# Mutations at the interface of a minibinder with an Albugo glutaredoxin domain

The target was a glutaredoxin domain-containing protein from Albugo.

Target sequence: MSKEFVENEIKVNPVVVFSKSYCPFCTKTKSLLAKHSAKHKVIELDLVQDGEAIQATLHEMTGQNTVPNIFIGGQFVGGNSDLQKLEKEGVLVEKLKACGAI

Starting minibinder: SDDEDIAEAMAEVLEVLEDPDATEAEIQERTDKVASRFIKRIKARVRREGGGNEERAKKRIRRIARKLNIQMMELLEELKARKALKEEEDD

Structure prediction before any mutation:
Amino acid sequence: MSKEFVENEIKVNPVVVFSKSYCPFCTKTKSLLAKHSAKHKVIELDLVQDGEAIQATLHEMTGQNTVPNIFIGGQFVGGNSDLQKLEKEGVLVEKLKACGAI
Amino acid sequence: SDDEDIAEAMAEVLEVLEDPDATEAEIQERTDKVASRFIKRIKARVRREGGGNEERAKKRIRRIARKLNIQMMELLEELKARKALKEEEDD
Repeated sequence: MSKEFVENEIKVNPVVVFSKSYCPFCTKTKSLLAKHSAKHKVIELDLVQDGEAIQATLHEMTGQNTVPNIFIGGQFVGGNSDLQKLEKEGVLVEKLKACGAI
Repeated sequence: SDDEDIAEAMAEVLEVLEDPDATEAEIQERTDKVASRFIKRIKARVRREGGGNEERAKKRIRRIARKLNIQMMELLEELKARKALKEEEDD
């Protein structure tokens, strides 16, 4: 089931980015995480078999139907603008350290 | 060719971006729909042409997606620059 897959990925990875390979905002998210050398797993929904089902599950779980869809330490962050806001507020590094991503 | 396919997708993306009444969220949603439809079509074509070689198909699809991503990133930067100039003229 897609829900079990999503919940497991969020549980076992410090940061999970549900992404689409062509998406500029997903690229900005990945670049920010790479800038901090954060361990993160990327799931490219447009390239995987069950991507549409996974995205529908994410919508049910979070209310967000867009990518990137970002989890840090098992907690929903939102999209790229939400991640950039955490960086601007100076709290992103703390969240990444707390979950072991850095 | 892959470049001609990408150019066709980018022409559709540009039409979405030229809508003066669209919000940023609507633009993002519409460009995602265009790009998703394009990627789905490319996946089907590449698998048909690749004779069942899954690894080769994945590699080509990723390359095409990367080229599309680069062009979409460049277009978004151009639009940010145009918006900044317009705000100077209006304010």

All structures and effects on binding described here were computed, and none was measured.

## The surface around target Y22

The first mutant, A35R+I39L, altered helix 2 of the starting design, which served as the initial reference. Binder A35 and I39 both lay against target Y22, and I39 also met target D46. The predicted verdict was strongly detrimental. No reliable bound arrangement emerged; arginine may have crowded the tyrosine, although the two mutations were not separated.

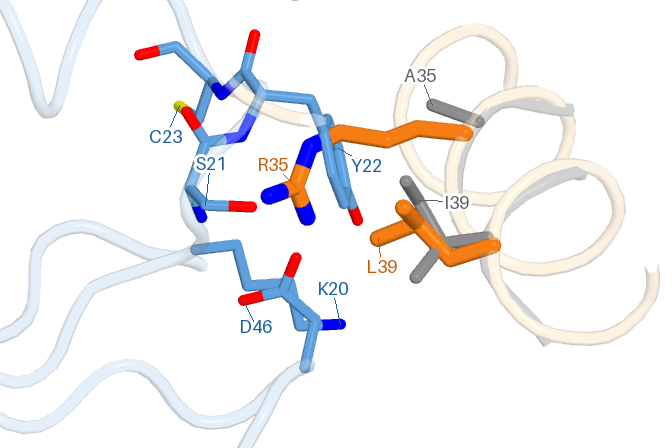
A35R+I39L near target K20, Y22 and D46, with old side chains in gray, new ones in orange and target residues in blue. Each close-up shows one of several predicted models, with close polar atoms joined by dashes; only those that persist from model to model count as bonds in the text.

L68F replaced a helix 3 leucine that also rested on target Y22. Owing to this mutation, the complex was predicted to weaken. The binder could not be placed with confidence, perhaps because a rigid ring fitted this space less well than leucine.

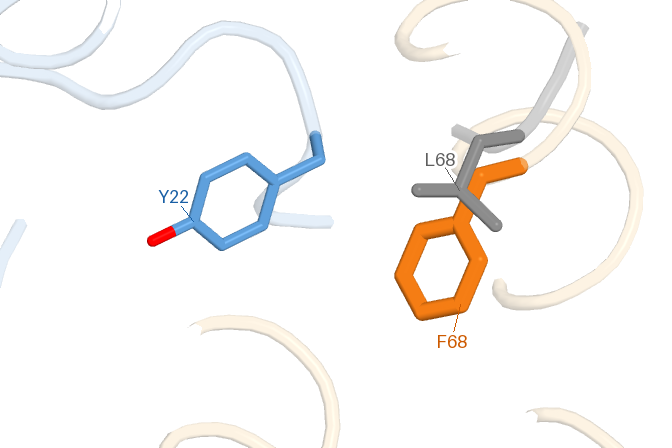
L68F beside target Y22.

D32T removed a helix 2 aspartate that formed a salt bridge with target K20 and both touched and hydrogen-bonded to target Y22. Swapping in threonine gave a much weaker predicted binder. Its position on the target became uncertain, suggesting that a neutral, branched side chain could not stand in for the carboxylate.

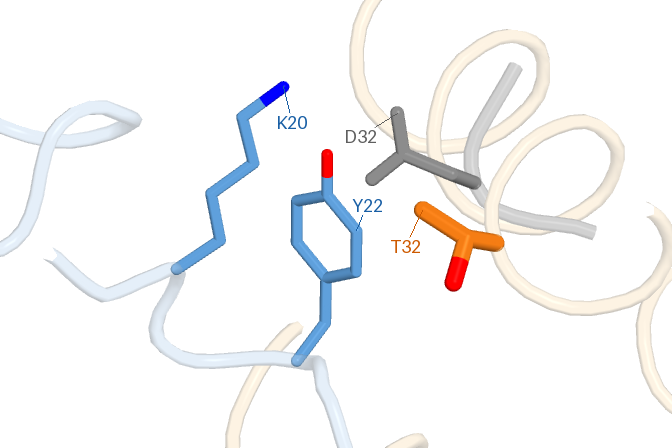
D32T with target K20 and Y22.

M72R changed a helix 3 methionine lying across target Y22 and P24. The computation judged it highly detrimental. No dependable complex was obtained, plausibly because burying a charge against these two rings was costly.

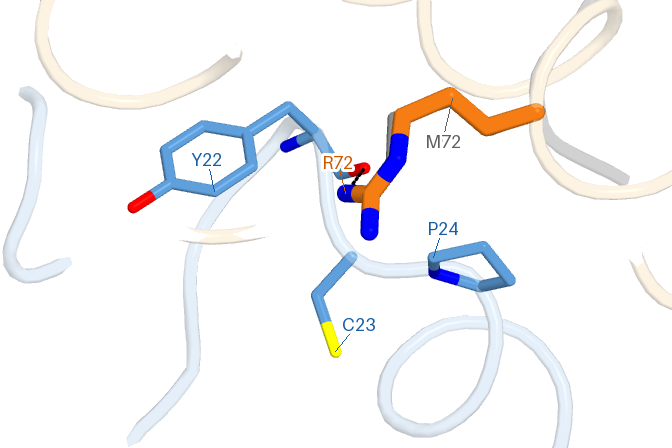
M72R near target Y22, C23 and P24.

In N69R+E77K, the original asparagine touched target Y22 and hydrogen-bonded to target T27 and the backbone of Y22 and C23, whereas binder E77 only grazed target K28. With these mutations, the modelled complex weakened sharply. It had no well-defined geometry, and the long arginine probably could not reproduce the close hydrogen bonds of the amide.

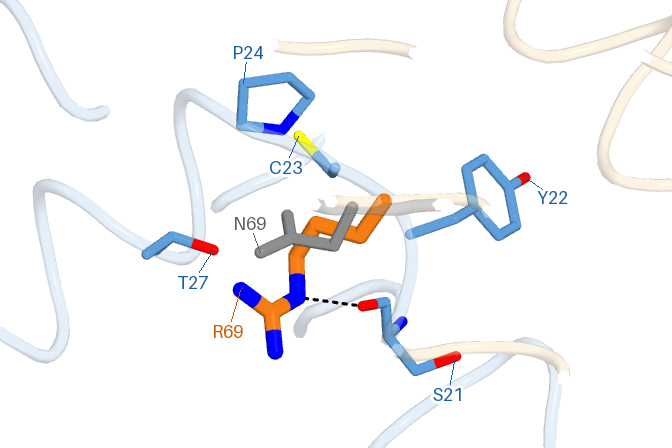
N69R among target Y22, C23, P24 and T27.

A65N+N69R replaced the same asparagine along with an alanine that lightly brushed target S21 and Y22. Introducing the pair left a far weaker predicted binder, again without a reliable placement. N69R, common to both mutants, was the likeliest cause, although it was never examined alone.

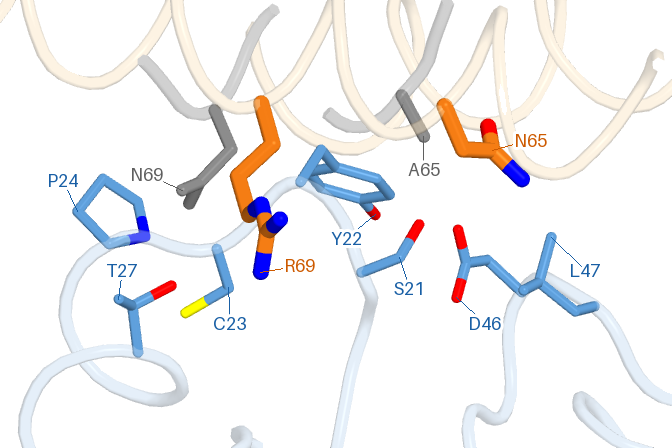
A65N+N69R near target S21, Y22, T27 and D46.

S36E+K43E altered two helix 2 residues that made hydrogen bonds, S36 to target Y22 and K43 to the backbone of target D46. The predicted effect was detrimental. The binding mode was unresolved, but added negative charge near target D46 and E52 may have been unfavorable.

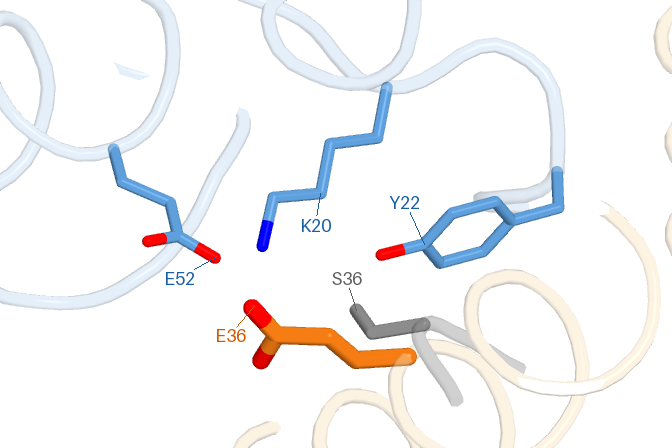
S36E with target K20, Y22 and E52.

L68Y+E77W put aromatic rings in place of the leucine against target Y22 and the glutamate at the fringe of target K28. Owing to the pair, computed binding fell steeply. No convincing complex formed, consistent with the earlier difficulty with a ring at binder position 68, though the tryptophan may have contributed.

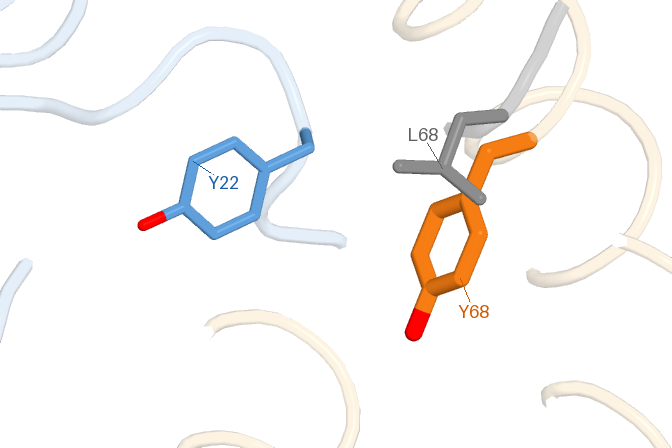
L68Y beside target Y22.

## The flanks of the interface

I61V+A65E changed two marginal contacts on helix 3, that of I61 with target L47 and that of A65 with target S21 and Y22. Swapping in both gave a predicted binder about as good as the reference, and neither was kept. Binder E65 leaned on target Y22 but sat near the like charge of target D46. Elsewhere, new packing against target T66 and F25 may have offset lost hydrogen bonds to target Y22 and C23.

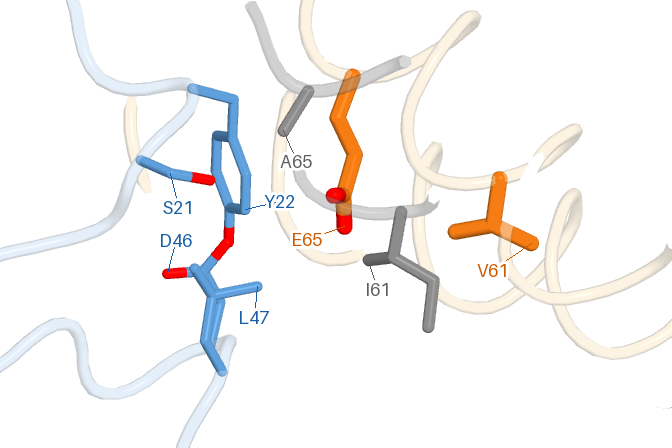
I61V+A65E with target S21, Y22, D46 and L47.

Q28E+M72L replaced a helix 2 glutamine resting on target F25 and the methionine spanning target Y22 and P24. The predicted verdict was strongly beneficial, and this mutant became the reference. Binder E28 still met target F25 and now reached target N80 and S81, hydrogen-bonding to both backbones and to the N80 side chain. Binder L72 settled on target P24 alone. Binder E29 gained contact with target T66, and binder T31 with target P24 and F25, while binder D32 and N69 lost their hydrogen bonds to target Y22.

A carboxylate readily accepts hydrogen bonds from backbone amides near the start of a helix, which may explain the fit of E28, and leucine kept position 72 nonpolar where arginine had not. The gain could not be assigned to either mutation alone.

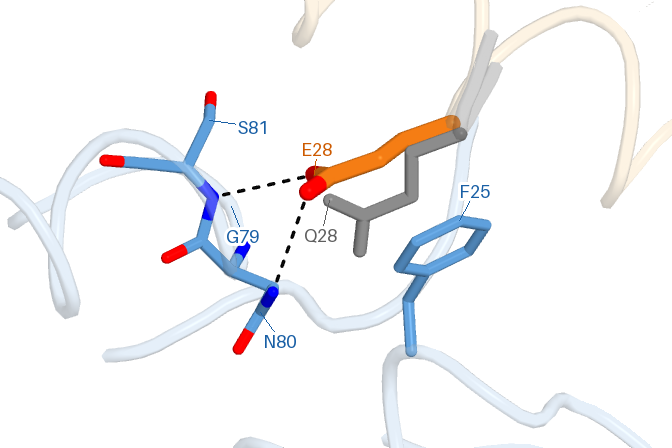
Q28E with target F25, G79, N80 and S81, the old binder overlaid on the new pose.

E28L+M73R removed that glutamate from target F25, N80 and S81, together with a methionine lying on target P24 and T27. As a result, the complex was predicted to weaken greatly, and no trustworthy arrangement remained. Leucine lacked side-chain hydrogen-bond acceptors, and arginine brought charge to a largely nonpolar contact, so either could have been responsible.

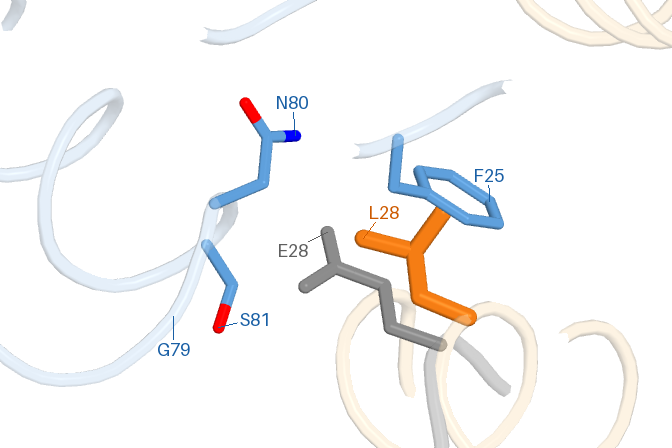
E28L near target F25, G79, N80 and S81, overlaid on the reference pose.

A65K lengthened the helix 3 alanine, which in this reference sat against target Y22. Swapping in lysine gave a stronger predicted binder, which was carried forward as the reference. Binder K65 retained that contact and engaged target D46 through packing, a salt bridge and a hydrogen bond to its backbone. Binder K33 also came to touch target T66. Complementary charge probably helped, since glutamate at position 65, tested earlier with I61V, had also reached the tyrosine without a net gain.

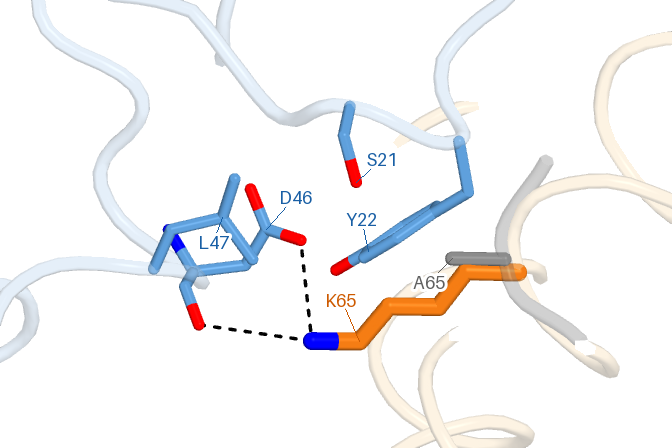
A65K with target S21, Y22, D46 and L47.

## The middle of helices 2 and 3

S36Y+I39F enlarged the serine, now hydrogen-bonded to target K20 and Y22, and the isoleucine against target Y22. The mutant was computed to be severely detrimental. Binder F39 still met the target tyrosine, but Y36 only skimmed target Y22 and E52. Binder D32 lost its hold on target T66 and V67, and binder T31 left target P24. The added bulk may have displaced helix 2, besides removing the serine's hydrogen bonds.

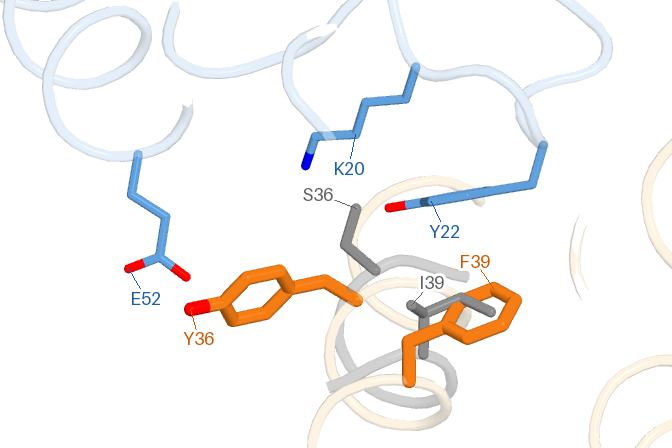
S36Y+I39F near target K20, Y22 and E52.

K59R+K67M exchanged two helix 3 lysines that had no persistent contact with the target. With both changes, predicted binding stayed much as before, and the reference was retained. Neither new side chain engaged the target, which probably explained the indifference.

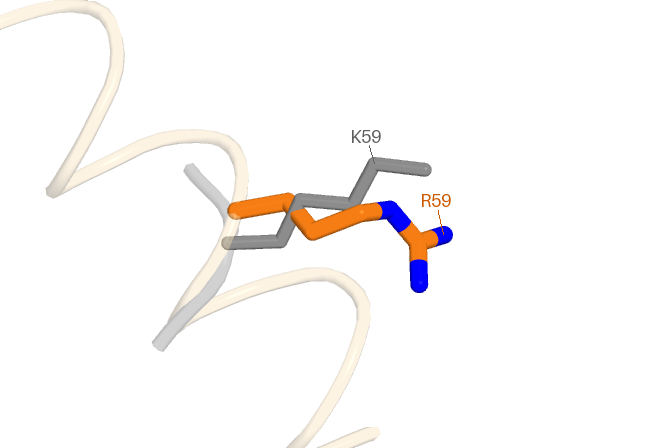
K59R, with no target residue near enough to be drawn.

A35Q extended the helix 2 alanine that lay against target Y22. Introducing glutamine left a weaker predicted binder. It kept that contact and added a hydrogen bond to the tyrosine's backbone, yet binder T31 parted from target P24. Together with A35R+I39L, this suggested that there was little room for a long side chain here.

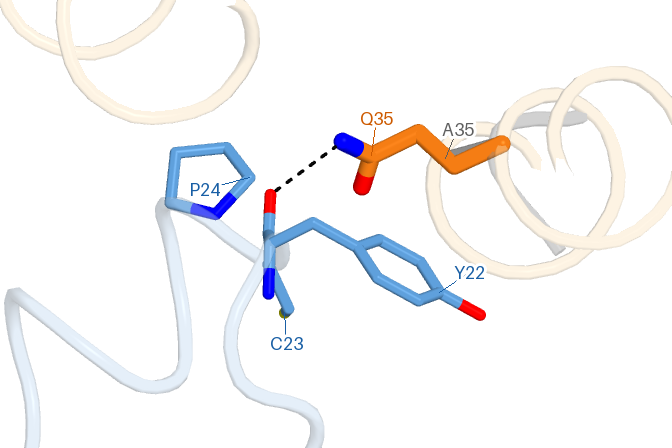
A35Q with target Y22, C23 and P24.

D32S+I39Y replaced the isoleucine on target Y22 and the aspartate, which now paired with target K20, touched target T66 and hydrogen-bonded to the backbone of target V67. The predicted verdict was strongly detrimental. The binder had no secure placement, as with D32T, which pointed to the missing carboxylate without excluding an effect of the new tyrosine.

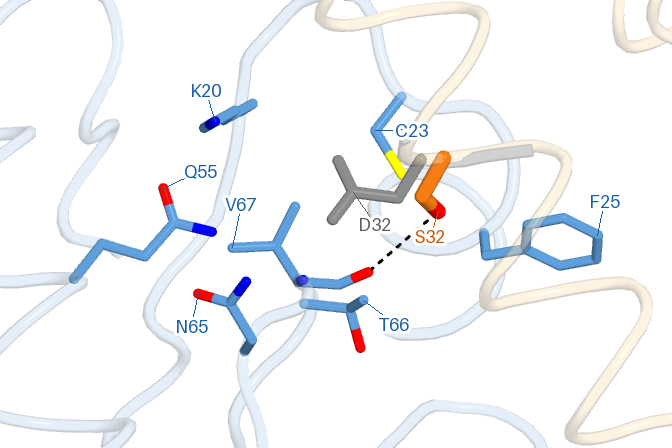
D32S among target K20, F25, T66 and V67.

L68F was then tested in the current reference, where the leucine made only glancing contact with target Y22. Owing to this mutation, the modelled complex weakened greatly. Binder F68 pressed against the tyrosine and binder E77 gained a salt bridge with target K28, but binder T31 and K33 lost target P24 and T66, respectively. The ring may have tilted the binder at the expense of helix 2.

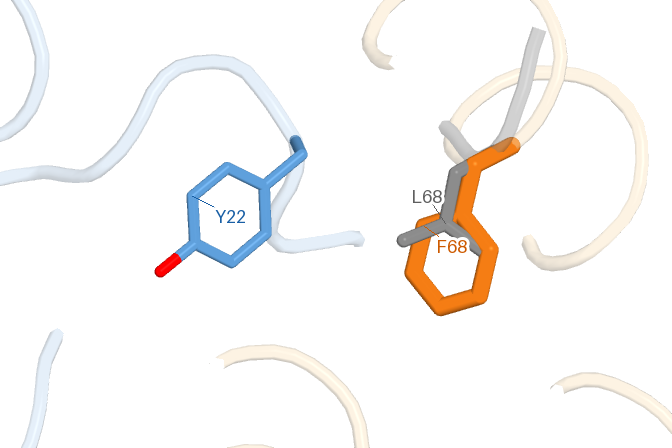
L68F next to target Y22.

E29D shortened a helix 2 glutamate that rested on target T66. Swapping in aspartate left a roughly equivalent predicted binder, and the mutation was not kept. Binder D29 preserved the contact and added a hydrogen bond to the threonine, which may simply have replaced one to water.

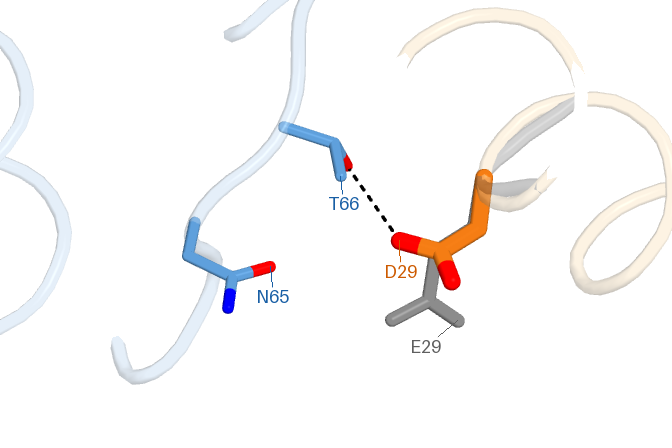
E29D with target N65 and T66.

## The interface as a whole

The best design carried Q28E+A65K+M72L and was predicted, with a confidently modelled interface, to bind far better than the starting design.

Final sequence: SDDEDIAEAMAEVLEVLEDPDATEAEIEERTDKVASRFIKRIKARVRREGGGNEERAKKRIRRIKRKLNIQLMELLEELKARKALKEEEDD

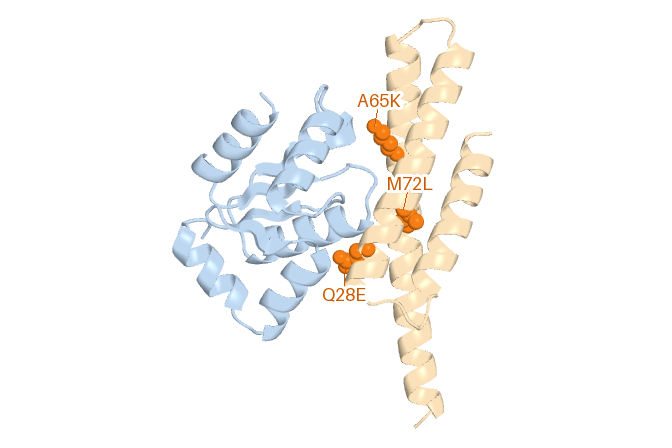
The final complex, with the target in pale blue, the binder in pale orange and side chains that differ from the start as orange spheres.

The predictions favored a binder that surrounded target Y22, P24 and F25 with nonaromatic side chains and placed charged groups against nearby polar partners. Single mutations supported aspartate at binder position 32, facing target K20 and the V67 backbone, and lysine at position 65, facing target D46. Glutamate at position 28, against target N80 and S81, and leucine at position 72, on target P24, were favored as a pair.

Around target Y22, the models preferred alanine at binder position 35 and leucine at 68. Binder S36, I39, N69 and M73 also appeared worth keeping, though they were changed only in combinations, while binder T31 and L76 covered target P24 and F25 and were never varied. The predictions argued against removing the carboxylate at 32, lengthening residue 35, placing a ring at 68 or putting arginine at 72. An extra local contact tended not to pay when helix 2 lost its packing elsewhere.